Side-chain replacements in a minibinder for a KilA-N DNA-binding domain-containing protein

Target sequence: MTTQVSVETLSTITYKQIPVITTELLAHLYGTEAICIRQNHHENKGRFIEEKHFFKLEGETLREFKHRVAFNYSVKIARNVRSLILWTERGAARHAKMLETDRA

Starting binder sequence: SKRMLRMIARAKRRVERMLRKVIREGGSGHDIKFLKILIAQFDFLTDRLKNLDRRKKRTKSRRERREIEEQIENAKRQARLLMRLFEMFLERQQ

Co-folded model of the target and the binder:
Amino acid sequence: MTTQVSVETLSTITYKQIPVITTELLAHLYGTEAICIRQNHHENKGRFIEEKHFFKLEGETLREFKHRVAFNYSVKIARNVRSLILWTERGAARHAKMLETDRA
Amino acid sequence: SKRMLRMIARAKRRVERMLRKVIREGGSGHDIKFLKILIAQFDFLTDRLKNLDRRKKRTKSRRERREIEEQIENAKRQARLLMRLFEMFLERQQ
């Protein structure tokens, strides 16, 4: 039996043997909305390094990832998802530091 | 995976206590949802590690055994991340 889950509710998974979390889980951790995480990334893009703080999956890489999670976890990512950002611990910590300053 | 399973059980109990406290004190929906997700993820990883440990003992194939061992290490990495996220949550609650 296959369970359907939107990509934004996928909590944690391993990508390239690195544990990662979704923007939605990160938003919950900091008591904010996913759009705020996305804005912080966009406005500070020079402070976030791909493969160190995040992975951006799109195109064929995203299609391969969708297949892998369906096969390994029996979880489907919604077909309308065209890009996905997965945050590493380093990326999550960097967001925390920036958001902590804004909230103070 | 016996040590990791003990660590997960301990972490889950800590999260459950915090969840009860947050609910009792009228905490935010974000906080409640975050803590519930951690509990569900710890339960998932517990079941996964137990199943992987059992499969590792049964397999005769060196290739399959190595694949299972990699999956065990990935599950451990996920568990450690969840524990870190909980510690970050606790720091925010101060």
């Amino acid at each position: 039996m296959t369970t359907q889950v939107s990509v934004e509710t996928l909590s944690t998974i391993t990508y390239k043997q690195i544990p990662v979390i979704t923007t939605e889980l990160l938003a919950h951790l900091y008591g904010t909305e996913a759009i705020c995480i996305r804005q912080n990334h966009h406005e500070n893009k020079g402070r976030f390094i791909e493969e160190k703080h995040f992975f951006k999956l799109e195109g064929e890489t995203l299609r391969e990832f969708k297949h892998r999670v369906a096969f390994n976890y029996s979880v489907k990512i919604a077909r309308n998802v065209r890009s996905l950002i997965l945050w590493t611990e380093r990326g999550a910590a960097r967001h925390a530091k920036m958001l902590e300053t804004d909230r103070a | 995976s016996k040590r990791m399973l003990r660590m997960i059980a301990r972490a889950k109990r800590r999260v459950e206590r915090m969840l009860r406290k947050v609910i009792r004190e009228g905490g935010s929906g974000h906080d409640i949802k975050f803590l519930k997700i951690l509990i569900a993820q710890f339960d998932f990883l517990t079941d996964r590690l137990k199943n992987l440990d059992r499969r590792k003992k049964r397999t005769k194939s060196r290739r399959e055994r190595r694949e299972i061992e990699e999956q065990i290490e990935n599950a451990k990495r996920q568990a450690r991340l969840l524990m870190r996220l909980f510690e970050m949550f606790l720091e925010r609650q101060q």

The site on this KilA-N domain protein has a helical part, around Leu25, His28 and Leu29, and a stretch of loop and strand from Ser11 to Ile21, with Tyr73 and Glu89 also in reach. The binder meets it with its second and third helices. All structures and binding outcomes here are computed, not measured. Each candidate is compared with the working design, the best so far, which is initially the starting binder. Replacements are always in the binder.

Consider glycine in place of Gln41 with asparagine in place of Leu82, a pair predicted to improve binding. Both original side chains rest against target Thr12. Gly41 only grazes target Ser11, while Asn82 keeps the Thr12 contact and hydrogen-bonds to Ser11. Binder Gln78 also gains hydrogen bonds to target Thr12 and Tyr73. Less bulk and more polarity may suit this hydroxyl-rich loop, though neither replacement can be credited alone. Both enter the working design.

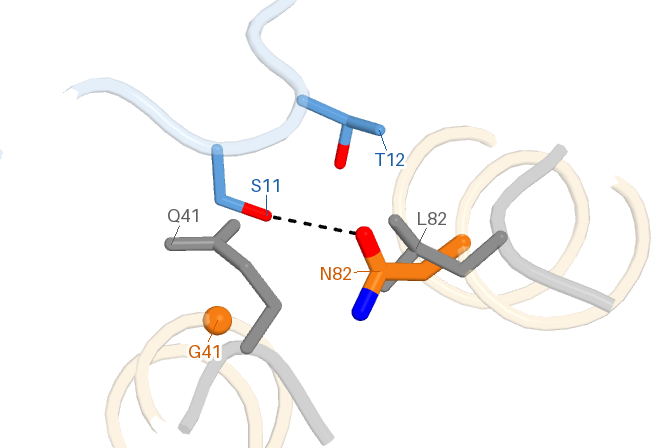
Gly41 and Asn82 near Ser11 and Thr12, with old side chains gray, new ones orange and target residues blue. Each close-up shows one of several predicted models, with close polar atoms joined by dashes; some don't hold up in repeat predictions, and the text doesn't count them.

For tyrosine in place of Phe34 with methionine in place of Phe44, the predicted call is much worse. Tyr34 still lies against target Leu25, His28 and Leu29, and Met44 against Tyr73, but binder His30 loses its hydrogen bonds to target Glu33 and the Thr32 backbone. An added hydroxyl beside the leucines may disturb the fit, or methionine may cover Tyr73 less well than a ring does.

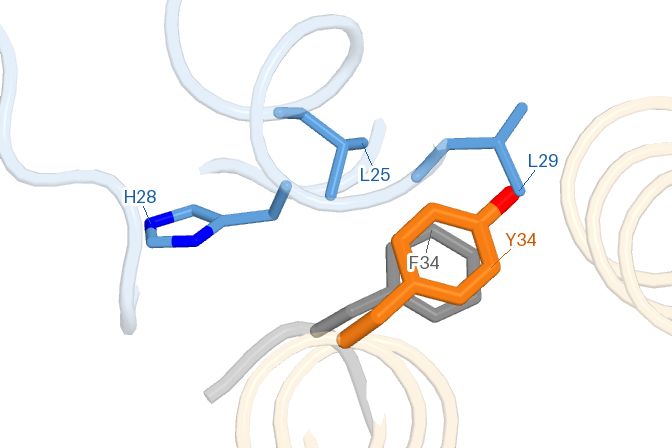
Tyrosine in place of Phe34, beside target Leu25, His28 and Leu29.

Methionine in place of Gln78 is modeled next, and it appears to impair binding. In the third helix, Gln78 hydrogen-bonds to target Thr12, Thr14 and Tyr73 and leans on Ile13. Methionine still touches both threonines but forms none of those bonds, which suggests that similar length cannot make up for the missing amide.

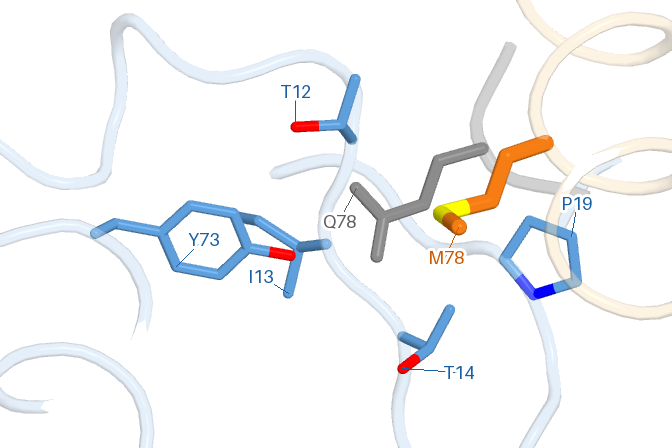
Methionine in place of Gln78, with target Thr12, Ile13, Thr14, Pro19 and Tyr73.

The candidate with histidine in place of Arg48 and tyrosine in place of Arg77 is predicted to bind far less strongly than the working design. Arg48 reaches target Tyr73 and hydrogen-bonds to the Asn72 backbone, whereas the shorter histidine makes no lasting contact. Tyr77 stays against target Pro19, but binder Glu70 loses its bond to target Gln17. Lost reach at position 48 is a plausible cause, though not an isolated one.

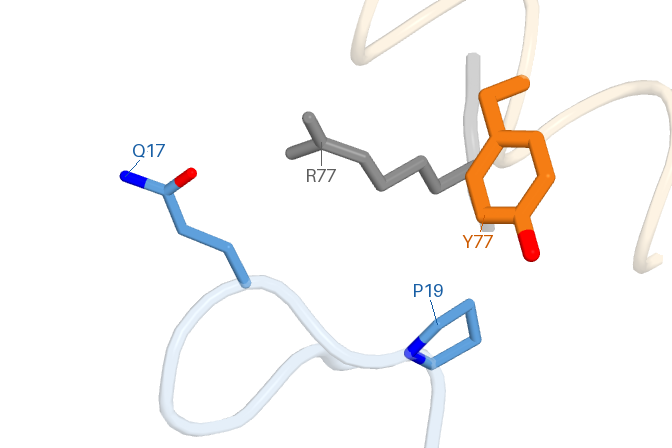
Tyrosine in place of Arg77, near target Gln17 and Pro19.

Consider arginine in place of Met7, which is expected to leave binding about the same. This position lies in the first helix, and neither side chain holds a contact with the target. The working design keeps methionine.

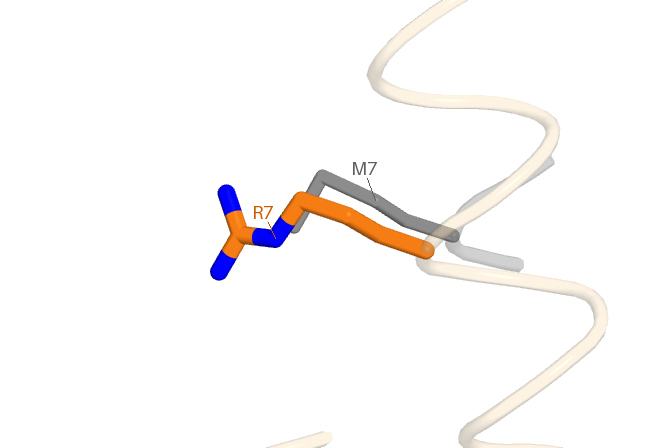
Arginine in place of Met7, with no target residue close enough to be drawn.

With tyrosine in place of Arg77 and arginine in place of Asn82, the computed call is much worse. The binder cannot be placed reliably, so the new contacts are unknown. The original residues meet target Pro19 and the Ser11–Thr12 loop, respectively. Arginine may be too large for that loop, but Tyr77 is common to this and an earlier poor candidate and is also suspect.

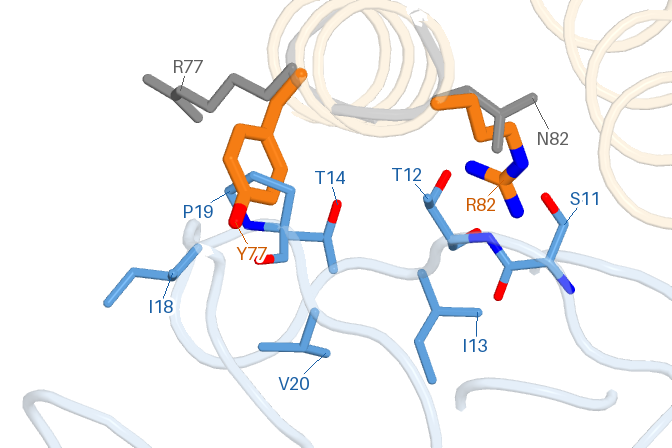
Tyr77 and Arg82 laid onto the working design's pose, near target Ser11 to Thr14 and Ile18 to Val20.

The model with leucine in place of Lys33 indicates severely impaired binding, with no dependable arrangement of the complex. In the second helix, Lys33 lies against target His28. That modest contact does not explain so large a loss, although a long, flexible, charged side chain may suit the position better than a branched nonpolar one.

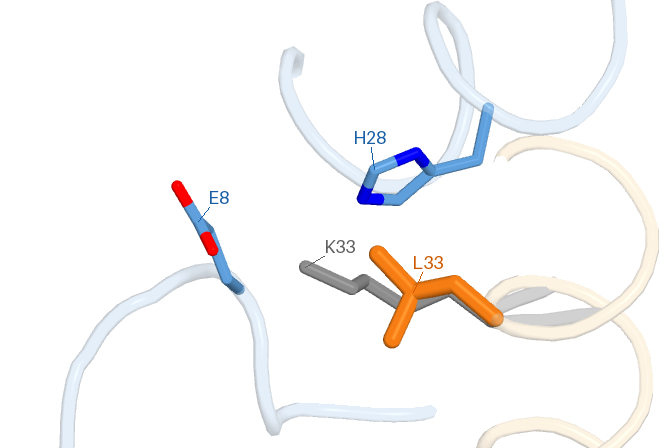
Leucine in place of Lys33, laid onto the working design's pose near target Glu8 and His28.

When binding is assessed for glycine in place of Gln78, the prediction is weaker than for the working design. The hydrogen bonds to target Thr12, Thr14 and Tyr73 disappear, leaving only glancing contact with Ser11 and Pro19. Binder Leu81 and Asn82 also lose touch with Thr12, although binder Leu45 gains it. Gln78 may therefore help to seat its neighbors.

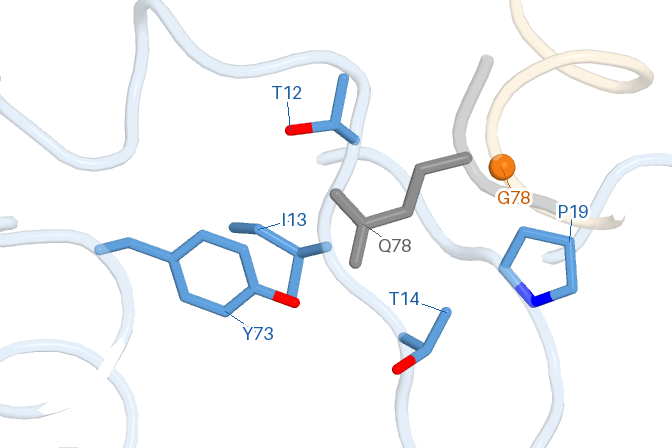
Glycine in place of Gln78, with target Thr12, Ile13, Thr14, Pro19 and Tyr73.

Consider serine in place of His30 with isoleucine in place of Leu81, which the prediction finds far worse for binding. His30 hydrogen-bonds to target His28, Thr32 and Glu33, and Leu81 fits against Thr12, Pro19, Val20 and Glu89. No trustworthy complex emerges for the candidate. Serine may be too short to keep the bonds, and isoleucine, branched nearer the backbone, may fit its site poorly.

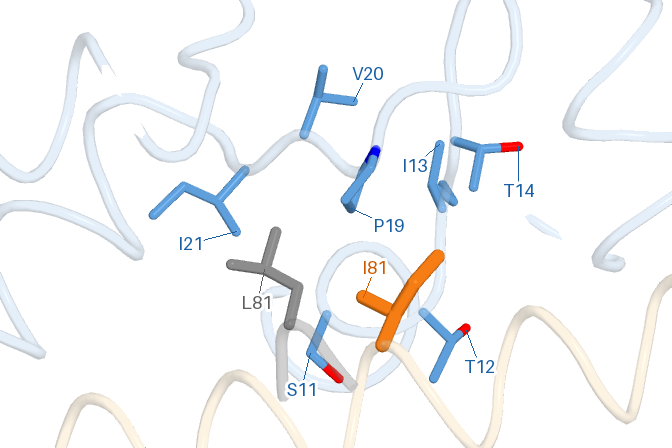
Isoleucine in place of Leu81, among target Ser11 to Thr14 and Pro19 to Ile21.

For tyrosine in place of Asn74, the predicted call is no real difference. The ring keeps asparagine's contact with target Thr14 and extends to Gln17, whose backbone gains a hydrogen bond from binder Arg77. Meanwhile binder Glu70 loses its own bond to Gln17. Gains and losses seem to cancel, and Asn74 stays.

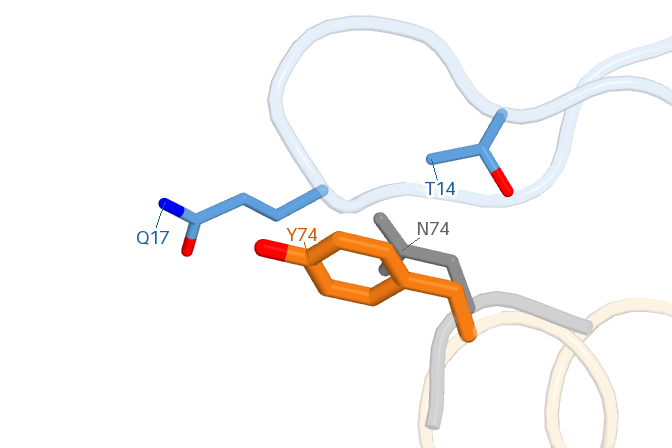
Tyrosine in place of Asn74, beside target Thr14 and Gln17.

Modeled together, phenylalanine in place of His30 and asparagine in place of Ile37 appear to impair binding greatly, and the binder's position becomes uncertain. Phenylalanine offers a ring but lacks the nitrogens with which histidine can bond to target His28, Thr32 and Glu33. Asparagine puts a polar group where isoleucine meets target Ser11 and Leu25. Either change could be responsible.

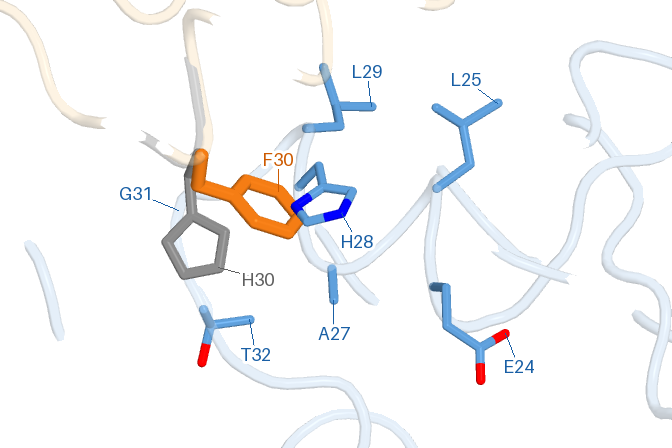
Phenylalanine in place of His30, laid onto the working design's pose near target Leu25, His28, Gly31 and Thr32.

The candidate with glutamate in place of Ile37 and asparagine in place of Gln78 is predicted to bind less strongly than the working design. Glu37 keeps the contact with target Leu25 and trades Ser11 for Thr9, bringing a charge beside a nonpolar residue. Asn78 still bonds to the target's Thr12 backbone but no longer to Thr14 or Tyr73, presumably because it is shorter than glutamine.

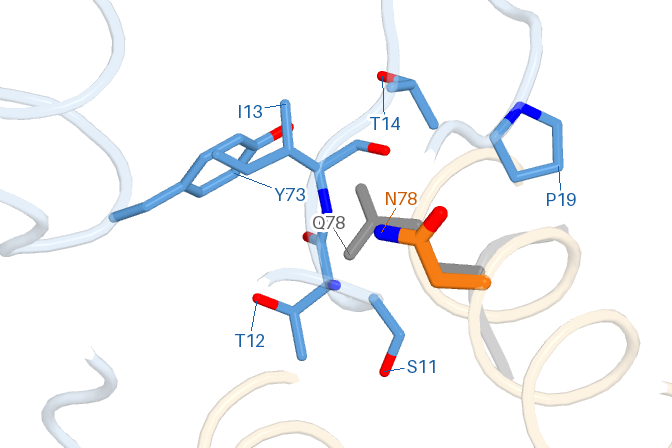
Asparagine in place of Gln78, with target Ser11 to Thr14, Pro19 and Tyr73.

Consider arginine in place of Gln78, which is expected to worsen binding. Arginine retains the contacts with target Thr12, Ile13, Thr14 and Tyr73, and the hydrogen bonds to Thr12, but not the bonds to Thr14 and Tyr73. Filling the space is evidently not enough. The results so far point to an amide, able to both donate and accept hydrogen bonds, held at glutamine's length.

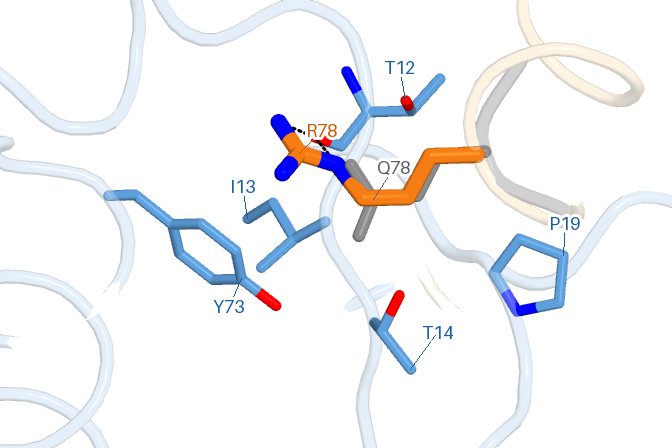
Arginine in place of Gln78, with target Thr12, Ile13, Thr14, Pro19 and Tyr73.

For tyrosine in place of Phe44 with tryptophan in place of Leu81, the computed call is about even. Tyr44 stays against target Tyr73 and adds a hydrogen bond to the Asn72 backbone. Trp81 trades target Thr12 for Ile21 and bonds to the Val20 backbone. Elsewhere, binder Glu70 loses target Gln17 and binder Arg77 leaves target Pro19. The larger rings are accommodated as a pair without net gain, and neither is kept.

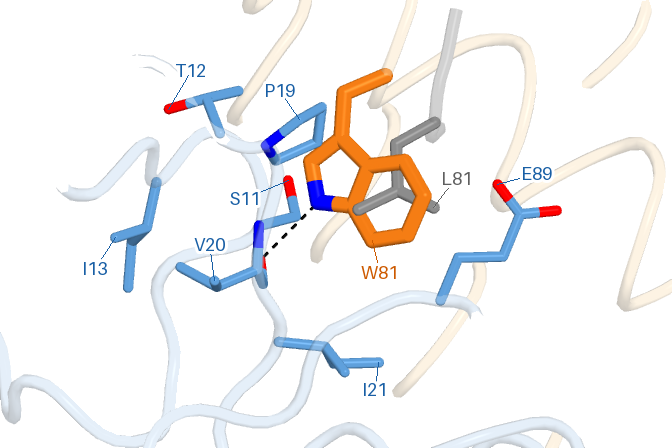
Tryptophan in place of Leu81, among target Ser11 to Ile13, Pro19 to Ile21 and Glu89.

Tyrosine in place of Gln78 and leucine in place of Arg84 are modeled together, and they appear to weaken binding sharply. The prediction settles on no reliable complex. Tyrosine removes the amide that serves the threonines and Tyr73 of the target, and leucine cannot form the salt bridge that Arg84 makes with target Glu89. Their shares of the loss cannot be separated.

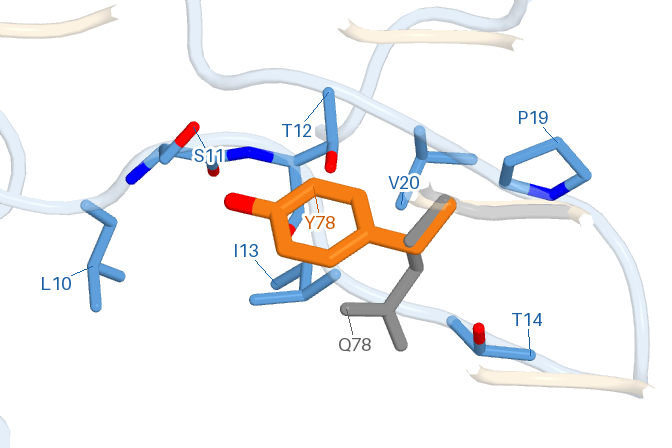
Tyrosine in place of Gln78, laid onto the working design's pose near target Leu10 to Thr14, Pro19 and Val20.

Assessed for binding, the candidate with asparagine in place of Asp31 is predicted to hold the target more strongly than the working design. Neither residue makes a persistent target contact, so the contacts do not explain the gain. Removing a negative charge next to binder His30 may help, since that histidine engages the acidic target Glu33. Asn31 joins the working design.

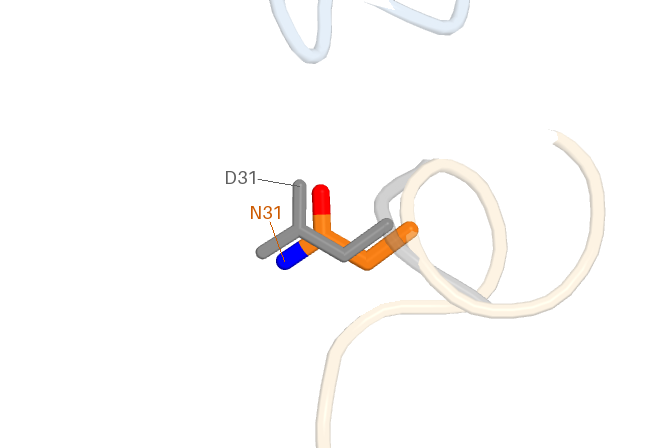
Asparagine in place of Asp31, with no target residue close enough to be drawn.

Consider leucine in place of Ala75 with asparagine in place of Arg92, a pair predicted to improve binding. Position 75 has no stable target contact with either residue. Arg92 hydrogen-bonds to the target's Leu29 backbone and rests on Tyr30, while Asn92 only brushes them. Binder Met88 gains contact with target Ala93, and binder Arg48 regains its bond to the target's Asn72 backbone. A shorter residue at 92 may let the helix settle, or Leu75 may steady the binder itself. Both are carried forward.

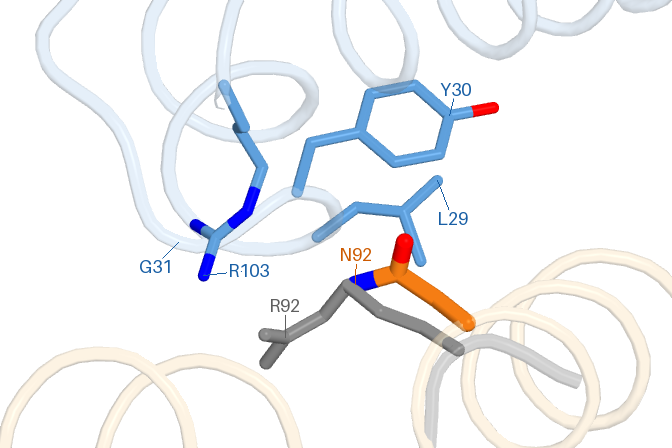
Asparagine in place of Arg92, near target Leu29, Tyr30, Gly31 and Arg103.

For aspartate in place of Leu38 with isoleucine in place of Leu81, the predicted call is much worse, and no credible placement is found. Leu38 makes only slight contact with target Ser11, so a charge there might instead upset the binder's own packing. Ile81 again replaces the leucine that meets target Thr12, Pro19, Val20 and Glu89, but it is never tested alone.

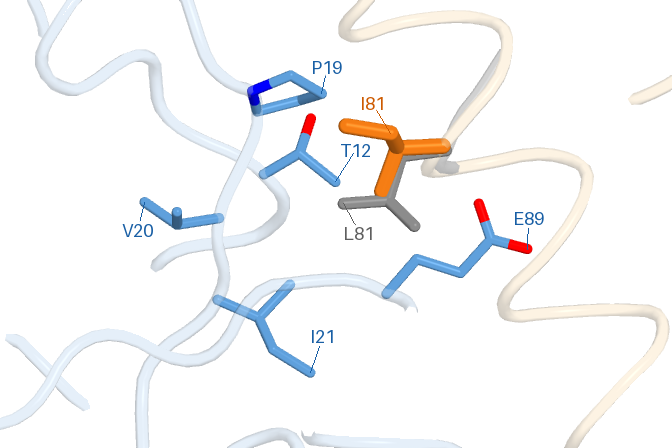
Isoleucine in place of Leu81, laid onto the working design's pose near target Thr12, Pro19, Val20, Ile21 and Glu89.

The best design overall carries Asn31, Gly41, Leu75, Asn82 and Asn92. It is predicted to bind far better than the starting binder, and its interface is modeled with confidence.

Final binder sequence: SKRMLRMIARAKRRVERMLRKVIREGGSGHNIKFLKILIAGFDFLTDRLKNLDRRKKRTKSRRERREIEEQIENLKRQARLNMRLFEMFLENQQ

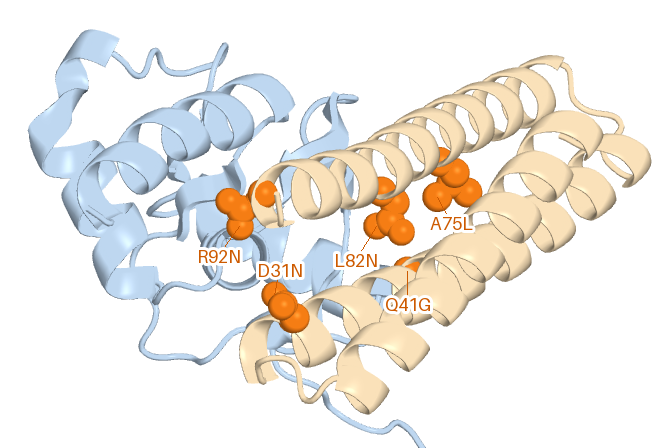
The final complex, with the target pale blue, the binder pale orange and side chains that differ from the start as orange spheres.

For this target, the predictions favor well-placed polar groups alongside nonpolar packing. The clearest preference is glutamine at binder position 78, bonding to target Thr12, Thr14 and Tyr73, where methionine, glycine and arginine each do worse. Lys33, against target His28, is strongly preferred to leucine. Neutral asparagine is preferred to aspartate at 31, and the Gly41 and Asn82 pair suits the target's Ser11–Thr12 loop.

Other preferences rest on paired replacements or modeled contacts and are less certain. They include histidine at 30 for hydrogen bonds around target Glu33, nonpolar Phe34 and Ile37 over target Leu25, and an aromatic ring at 44 against target Tyr73. Binder Leu81, Leu85 and Met88 cover the target's Pro19 to Ile21 strand and Leu29, while long arginines at 48 and 84 reach target Asn72 and Glu89. Positions 7 and 74 tolerate the replacements tried. The predictions counsel against altering Gln78 or placing leucine at 33 and, more tentatively, against losing His30, tyrosine at 77, isoleucine at 81, and acidic residues at 37 or 38.